An antibody Fv against an allophanate hydrolase C-terminal domain-containing protein

The surface our antibody covers is a short stretch of strand, bordered by parts of two helices and by a loop carrying two acidic side chains. It belongs to an allophanate hydrolase C-terminal domain-containing protein from Streptomycetaceae, and our sequence may be just one domain of it. All the structures and binding effects here are computed, and none is measured.

Here is the target: MPRIFFNGQAMVGGPFHAKVADALIGPARTAPGYRFFSIDHSGGTDVCPGLLPDPTVDTAIEGELYDISLERLRDDVLPGEPRELELGVITLEDGSACFSMLLARGEAERGVHREITHHGGWRAYLATLGRTA

And here is the starting Fv: VH: EVQLQESGPSLVKPSQTLSLTCSVTGDSFGSKSWSWIRKFPGNKLEYMGYIAAGSSPDYHPSLKSRISITRDTSKNQHYLQLSSVTTEDTATYYCANRYLQYWGEGTLVTVSA VL: DIVLTQSPATLSVTPGDSVSLSCRASQSILAYLHWYQQKSHESPRLLIKYASVLMSGIPSRFSGSGSGTDFTLSINSVETEDFGMYFCQQLASPPYTFGGGTKLEIK

Structure prediction before any mutation:
Amino acid sequence: MPRIFFNGQAMVGGPFHAKVADALIGPARTAPGYRFFSIDHSGGTDVCPGLLPDPTVDTAIEGELYDISLERLRDDVLPGEPRELELGVITLEDGSACFSMLLARGEAERGVHREITHHGGWRAYLATLGRTA
Amino acid sequence: EVQLQESGPSLVKPSQTLSLTCSVTGDSFGSKSWSWIRKFPGNKLEYMGYIAAGSSPDYHPSLKSRISITRDTSKNQHYLQLSSVTTEDTATYYCANRYLQYWGEGTLVTVSA
Amino acid sequence: DIVLTQSPATLSVTPGDSVSLSCRASQSILAYLHWYQQKSHESPRLLIKYASVLMSGIPSRFSGSGSGTDFTLSINSVETEDFGMYFCQQLASPPYTFGGGTKLEIK
Repeated sequence: MPRIFFNGQAMVGGPFHAKVADALIGPARTAPGYRFFSIDHSGGTDVCPGLLPDPTVDTAIEGELYDISLERLRDDVLPGEPRELELGVITLEDGSACFSMLLARGEAERGVHREITHHGGWRAYLATLGRTA
Repeated sequence: EVQLQESGPSLVKPSQTLSLTCSVTGDSFGSKSWSWIRKFPGNKLEYMGYIAAGSSPDYHPSLKSRISITRDTSKNQHYLQLSSVTTEDTATYYCANRYLQYWGEGTLVTVSA
Repeated sequence: DIVLTQSPATLSVTPGDSVSLSCRASQSILAYLHWYQQKSHESPRLLIKYASVLMSGIPSRFSGSGSGTDFTLSINSVETEDFGMYFCQQLASPPYTFGGGTKLEIK
């Protein structure tokens, strides 16, 4: 069963969680070497996060790990993802690999996304805004 | 199907180190993190800590000075050491995966002079 | 540490009764709560993951509900095989603490 790391809207308490709730394995964290961004125009009324590999940093990002079939990935996950994100493979803190949505090539260089790495995760960031996931 | 089995001495003297081995067999589908739990007389469960591959273990704060969890991935084993034991450490000890979906059979360890 | 308080401590019922077991967290754990059953001389068995997701192979008479701080495990029409201990566990914040348990016993 393929595994995917979600770090935003699909997590427990998030607006898209119901689509994947049965597939939740549990809380997880990336290995060191990831930066984290907020993207403000996804869906017009919603913000979503973007994960960026960067081997020069030692930061790790909180999220959740899921067992999801390739059919569900194709049908339920990827069609709803914003154009700023692309499917990639990451390393988790335990050294294992899984799918994740990553900030697409060139997006970080555009300078339009808010870096939120120091919050360590989406829920922590939303809490600074007075919001829940 | 993942199977876990605890092994080690059933009797340990006070002030000694309790040492247990967890052997993992079967398919461990992406599971790289292993936990230890104990059940005291009176049905109280305590999460002791876990270890993930390539990272430092995460221990219950009350045990941090006495506990060591280690692993040998080539043998599919992980190990619990608890130093300076007292009779209050008498319990049934279980190993499990990180999310406690798969549990070993448990082994009773009695700490007695 | 997040404290989980289970009630009642003991629940005496006749087979066929429907029951509810309570678990209350000292702070919000969202839905990061597991329910376990442990029968005499057996290891704990995960019944419900993340408050409401029934594990494969667990009878549909078991269900879980709640979020935040208040959680319920329900058993519709208790069977003789259901007697034993029930524990909740939170997975929101280390250490991943357990509740004190509820003993389900025959009346």

Numbering runs sequentially along each chain. Binder residues are labelled VH or VL, and all others are the target's. At the outset, VH Tyr99 and VL Tyr50 lie against the strand from Ile25 to Pro27, VH Arg98 forms a salt bridge with Glu93, and VL Tyr32 reaches Glu64 and Arg123. Each variant is built on the working design, meaning the best one so far.

We begin with VH p.Tyr99Ile in CDR-H3. The tyrosine rests on Ile25, Gly26 and Pro27, and hydrogen-bonds to the Pro27 backbone. Swapped into the working design, the mutation is predicted to impair binding severely. No reliable pose emerges. A short, branched side chain probably cannot cover the strand as a ring does.

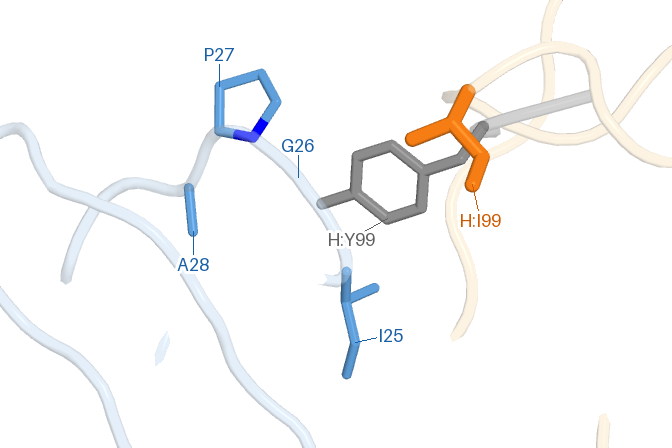
VH p.Tyr99Ile beside Ile25 to Ala28, with the old side chain in gray, the new one in orange and target residues in blue. Throughout, dashed lines are the polar contacts of just the one model drawn; the text follows the consensus of the predictions, so the two can differ.

Next is VH p.Ala53Leu in CDR-H2, where the alanine sits against Asp94. In the prediction, this binder performs much like the working design. Leucine only grazes Glu93 and Asp94, and VL Tyr50 loses contact with Pro27. An acidic loop presumably offers little to extra hydrocarbon, and the alanine stays.

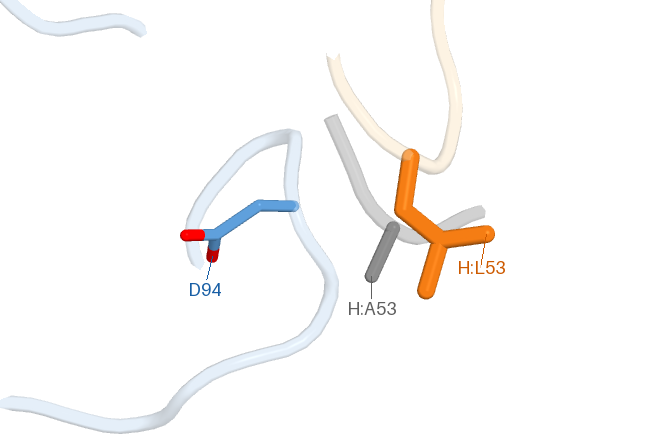
VH p.Ala53Leu beside Asp94.

Back in CDR-H3, VH p.Gln101Leu replaces a glutamine with no consistent target contact. For the complex, this is a predicted gain in affinity, and we carry it forward. Leucine brushes Ile25 and VH Phe29 meets Arg3, while VL Tyr32 stops packing on Pro27 and Arg123, and VL Tyr50 on Pro27. A nonpolar neighbor may suit Ile25, though these mixed changes do not fully explain the gain.

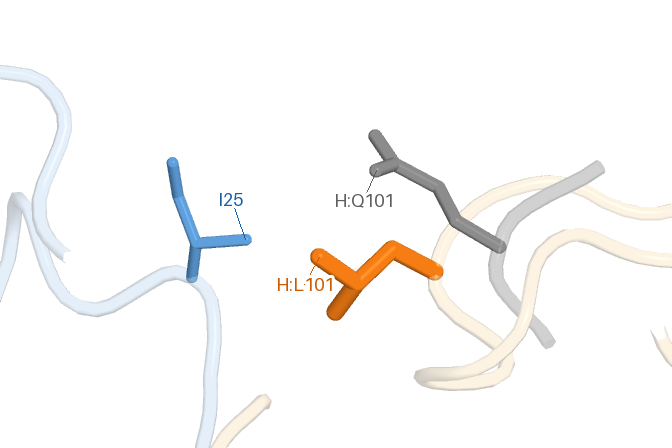
VH p.Gln101Leu beside Ile25.

Now take VL p.Leu91Asp in CDR-L3, where the leucine just reaches Pro27. Relative to the working design, the modelled association is far weaker. The binder finds no dependable pose. Even a light contact may mark a poor place for charge, since aspartate would give up water beside a proline ring that cannot compensate.

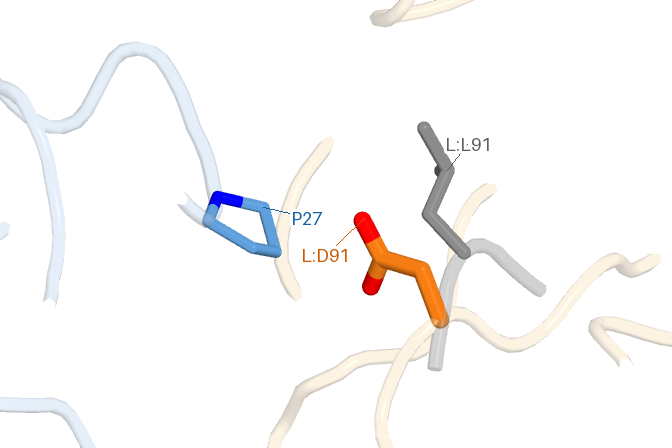
VL p.Leu91Asp beside Pro27.

The next variant combines VH p.Lys32His, p.Ala53Lys and p.Gly54Asn with VL p.Val53Arg. In VH, Lys32 skims Asp94, Ala53 packs against it and Gly54 skims Glu93, while VL Val53 rests on Ala21 and Asp22. Under these mutations, predicted binding is much worse, and the pose is uncertain. Positive charges near acidic residues evidently offer no guarantee, but we cannot single out any one mutation.

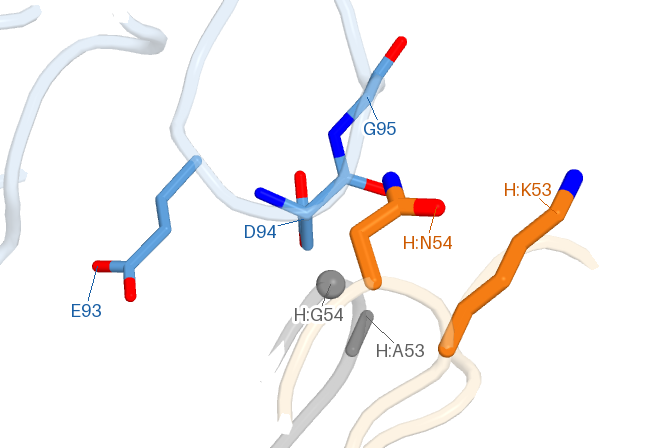
VH p.Gly54Asn and p.Ala53Lys near Glu93, Asp94 and Gly95, with the variant overlaid on the earlier design's pose.

VH p.Ala53Ser revisits the alanine against Asp94. With the working design as the baseline, computed affinity stays about level. Serine keeps the contact without gaining a hydrogen bond. Together with leucine, this suggests a fairly tolerant position, and again we retain alanine.

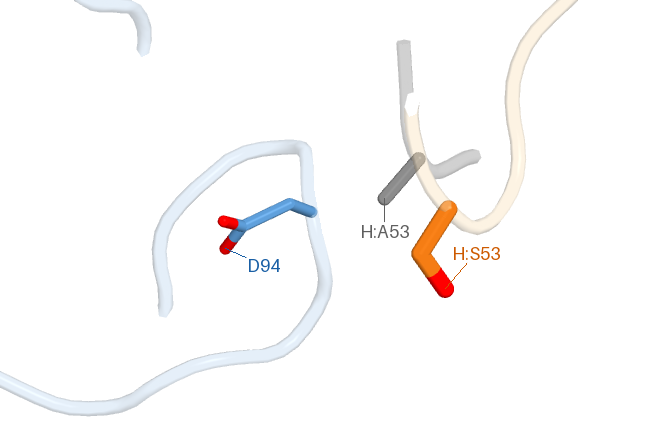
VH p.Ala53Ser beside Asp94.

With VH p.Tyr99Asn, we return to the ring that covers Ile25 to Pro27 and bonds to the backbone. Introduced into the working design, the mutation is expected to impair binding sharply. There is no trustworthy pose. Asparagine can make hydrogen bonds, but likely lacks the reach and surface needed here.

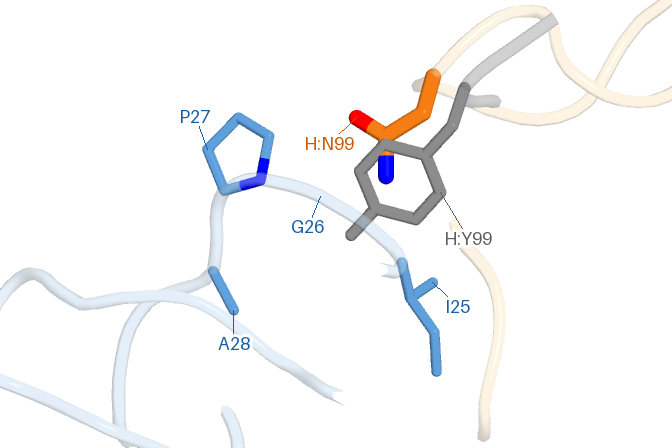
VH p.Tyr99Asn beside Ile25 to Ala28.

Consider VH p.Gly54Leu and p.Ser55Lys together with VL p.Tyr32Asp and p.Leu91Ala. Both VH residues lightly touch Glu93, as VL Leu91 does Pro27. VL Tyr32 packs on Val12 and Glu64 and hydrogen-bonds to Glu64 and Arg123. As modelled, this binder falls far short of the working design, with no convincing pose. Trading that tyrosine for a negative charge near Glu64 is a plausible cause, though the variant does not isolate it.

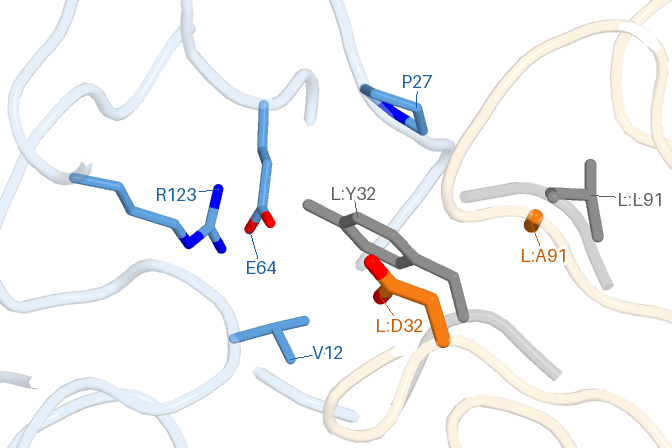
VL p.Tyr32Asp and p.Leu91Ala near Val12, Pro27, Glu64 and Arg123, with the variant overlaid on the earlier design's pose.

VH p.Tyr99Gln puts a longer amide in place of the tyrosine on Ile25, Gly26 and Pro27. For the complex, this is a large predicted loss of affinity. Glutamine still contacts Ile25 and Gly26 and keeps the backbone hydrogen bond, but no longer packs on Pro27. Elsewhere, VL Tyr32 regains Pro27 and VH Phe29 leaves Arg3. The hydrogen bond alone seems insufficient, which points to the ring's broad face.

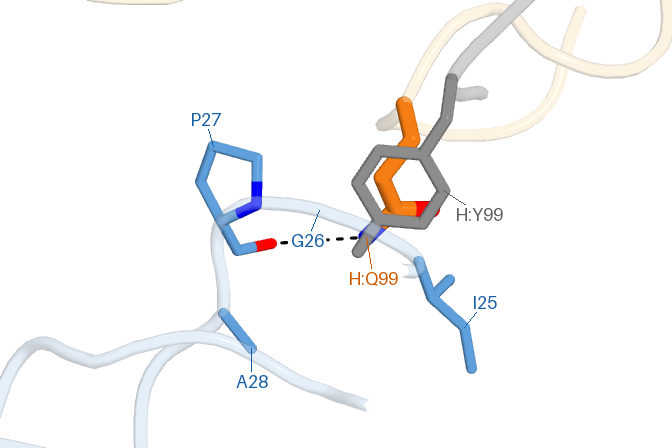
VH p.Tyr99Gln beside Ile25 to Ala28.

In CDR-L1, VL p.Tyr32Met changes only the tyrosine that contacts Val12 and hydrogen-bonds to Glu64 and Arg123. Compared with the working design, the computed association weakens greatly. No pose can be assigned with confidence. Methionine supplies nonpolar bulk but neither ring nor hydroxyl, so this site probably needs shape and polar bonding together.

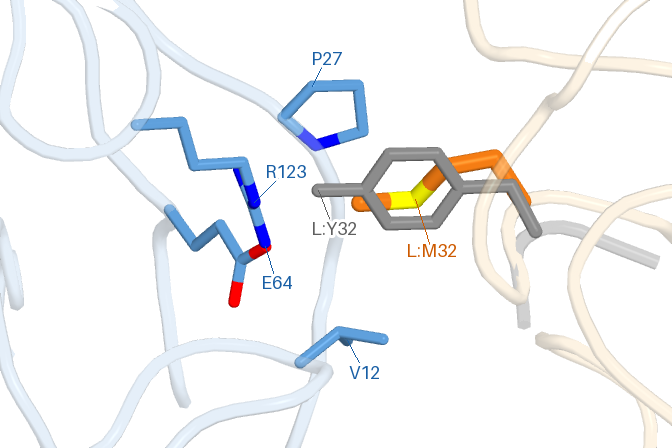
VL p.Tyr32Met among Val12, Pro27, Glu64 and Arg123.

VH p.Tyr99Thr exchanges the tyrosine lying along Ile25 to Pro27 for a small side chain that also has a hydroxyl. Under this mutation, binding is predicted to be far worse, and the pose is unresolved. Threonine is presumably too short to cover the strand, whatever its hydroxyl can do.

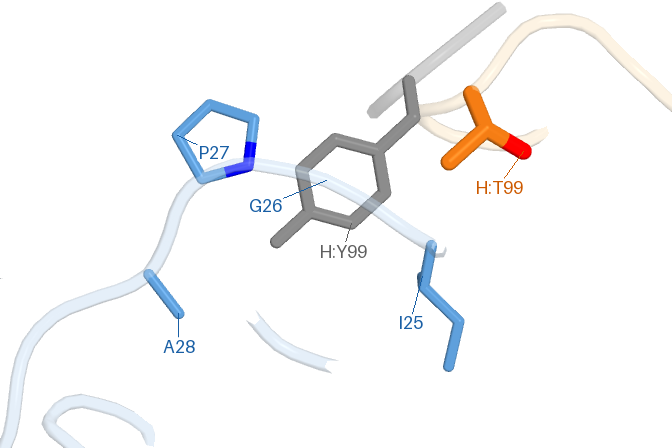
VH p.Tyr99Thr near Ile25 to Ala28, with the variant overlaid on the earlier design's pose.

VH p.Tyr99Trp places an indole at that same contact with the strand and the Pro27 backbone. Taking the working design as the baseline, predicted affinity rises, and we adopt the mutation. Tryptophan preserves the packing on Ile25, Gly26 and Pro27, keeps the hydrogen bond and extends to Leu65. Glycine has no side chain, so the strand likely offers a flat bed for a large ring. That would fit the losses with all four nonaromatic replacements.

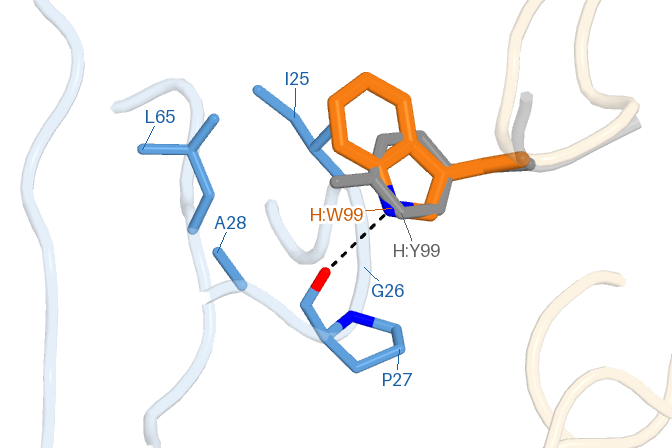
VH p.Tyr99Trp beside Ile25 to Ala28 and Leu65.

VH p.Leu101Gly removes a side chain that by now packs on Ile25. Made in the working design, the change is predicted to impair binding heavily. Glycine makes no lasting contact, and VH Trp99 stops packing on Pro27. New contacts, from VH Ala52 to Asp94, VL Leu30 to Val12 and VL Tyr32 to Arg123, do not compensate. The leucine may both cover Ile25 and steady CDR-H3, so we keep it.

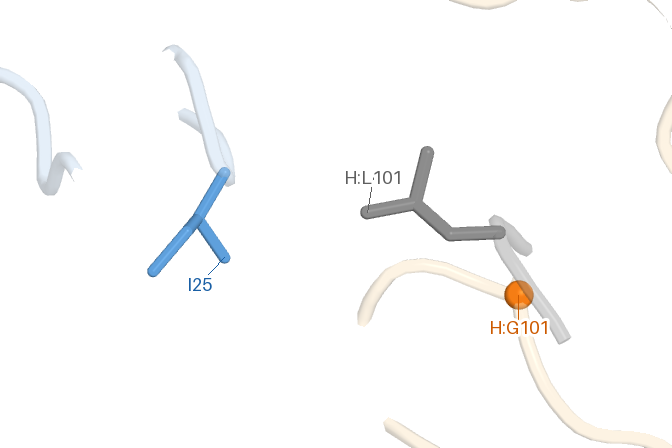
VH p.Leu101Gly beside Ile25.

Now we combine VH p.Phe29Tyr, p.Ala53Tyr and p.Arg98His with VL p.Leu91Ile. In VH, Phe29 packs on Arg3 and Asp67, Ala53 meets Asp94 and Arg98 pairs with Glu93, while VL Leu91 grazes Pro27. By prediction, this binder underperforms the working design. VH Tyr29 packs on Met1 and Arg3 and hydrogen-bonds to Asp67 and the Met1 backbone. VH Tyr53 and VL Ile91 keep their predecessors' contacts, but VH His98, shorter and mostly uncharged, has no stable partner. The lost salt bridge may outweigh the new bonds, although it is not tested alone.

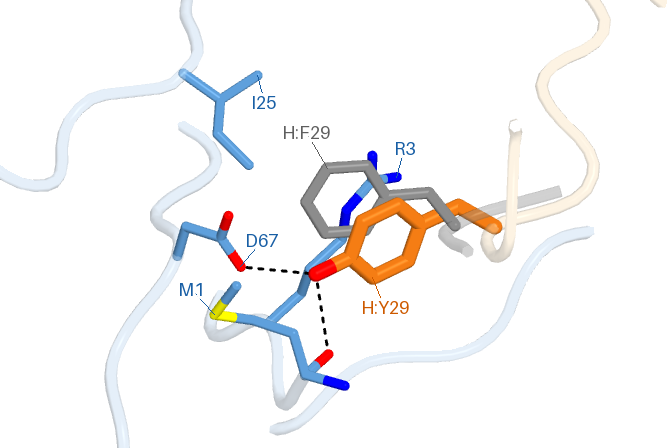
VH p.Phe29Tyr with Met1, Arg3, Ile25 and Asp67.

Another variant joins VH p.Gly54Asn and p.Pro57Thr with VL p.Leu30Ile and p.Ala31Gly. VH Gly54 skims Glu93, and VH Pro57 has no regular contact. VL Leu30 packs on Arg123, and VL Ala31 brushes Val12. For the complex, the set is predicted to enhance affinity, and we keep all four mutations. VH Asn54 hydrogen-bonds to the Glu93 backbone, packs on Asp94 and forms a backbone-to-backbone bond with it. VL Ile30 touches both Val12 and Arg123, VL Gly31 still brushes Val12, VH Thr57 stays clear, and VH Phe29 leaves Arg3. A closer fit to the acidic loop may help, but the credit belongs to the group, especially as VH p.Gly54Asn also appears in an earlier variant that fares poorly.

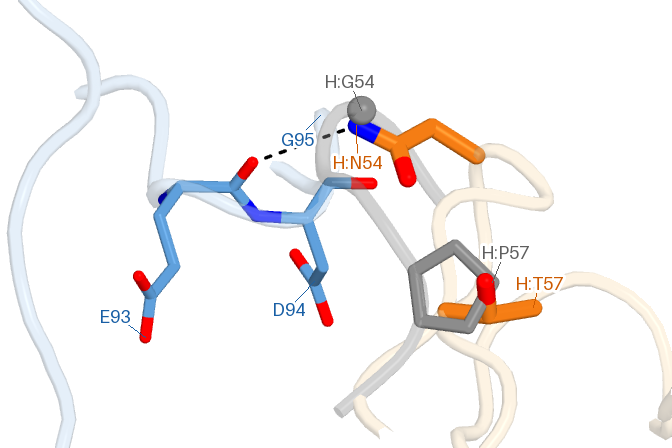
VH p.Gly54Asn and p.Pro57Thr near Glu93, Asp94 and Gly95, with the old binder overlaid on the new pose.

That gives us the best design overall, carrying VH p.Gly54Asn, p.Pro57Thr, p.Tyr99Trp and p.Gln101Leu, plus VL p.Leu30Ile and p.Ala31Gly. It is predicted to bind far better than the starting Fv, and its interface is modelled with confidence.

Here is its sequence: VH: EVQLQESGPSLVKPSQTLSLTCSVTGDSFGSKSWSWIRKFPGNKLEYMGYIAANSSTDYHPSLKSRISITRDTSKNQHYLQLSSVTTEDTATYYCANRWLLYWGEGTLVTVSA VL: DIVLTQSPATLSVTPGDSVSLSCRASQSIIGYLHWYQQKSHESPRLLIKYASVLMSGIPSRFSGSGSGTDFTLSINSVETEDFGMYFCQQLASPPYTFGGGTKLEIK

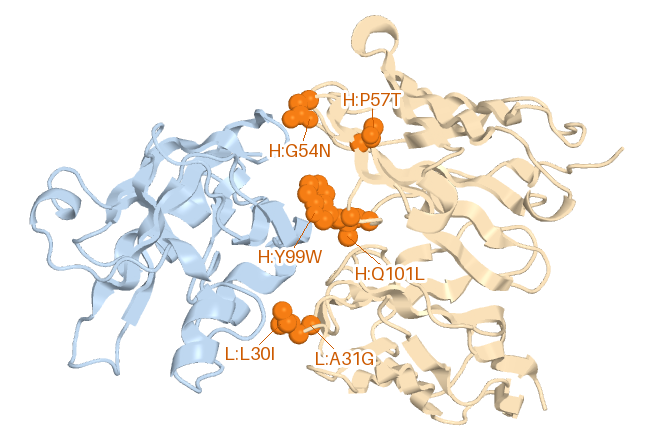
The whole final complex, with the target in pale blue, the binder in pale orange and side chains that differ from the start as orange spheres.

So what does this target want? Along Ile25 to Pro27, the predictions favor a large aromatic at VH 99 that bonds to the backbone, with tryptophan best among those tried, and leucine at VH 101 against Ile25. They favor tyrosine at VL 32, linking Glu64 and Arg123. VL Tyr50 and Lys49 also hydrogen-bond to the target's backbone between Asp22 and Ile25, though neither is varied.

On less direct evidence, they favor VH Arg98 opposite Glu93, VH Asn54 along the acidic loop's backbone and VL Ile30 against Val12 and Arg123. VH 53 accepts alanine, serine or leucine about equally. What they advise against is losing the ring at VH 99 or VL 32, stripping VH 101 down to glycine, or placing a negative charge at VL 91 beside Pro27.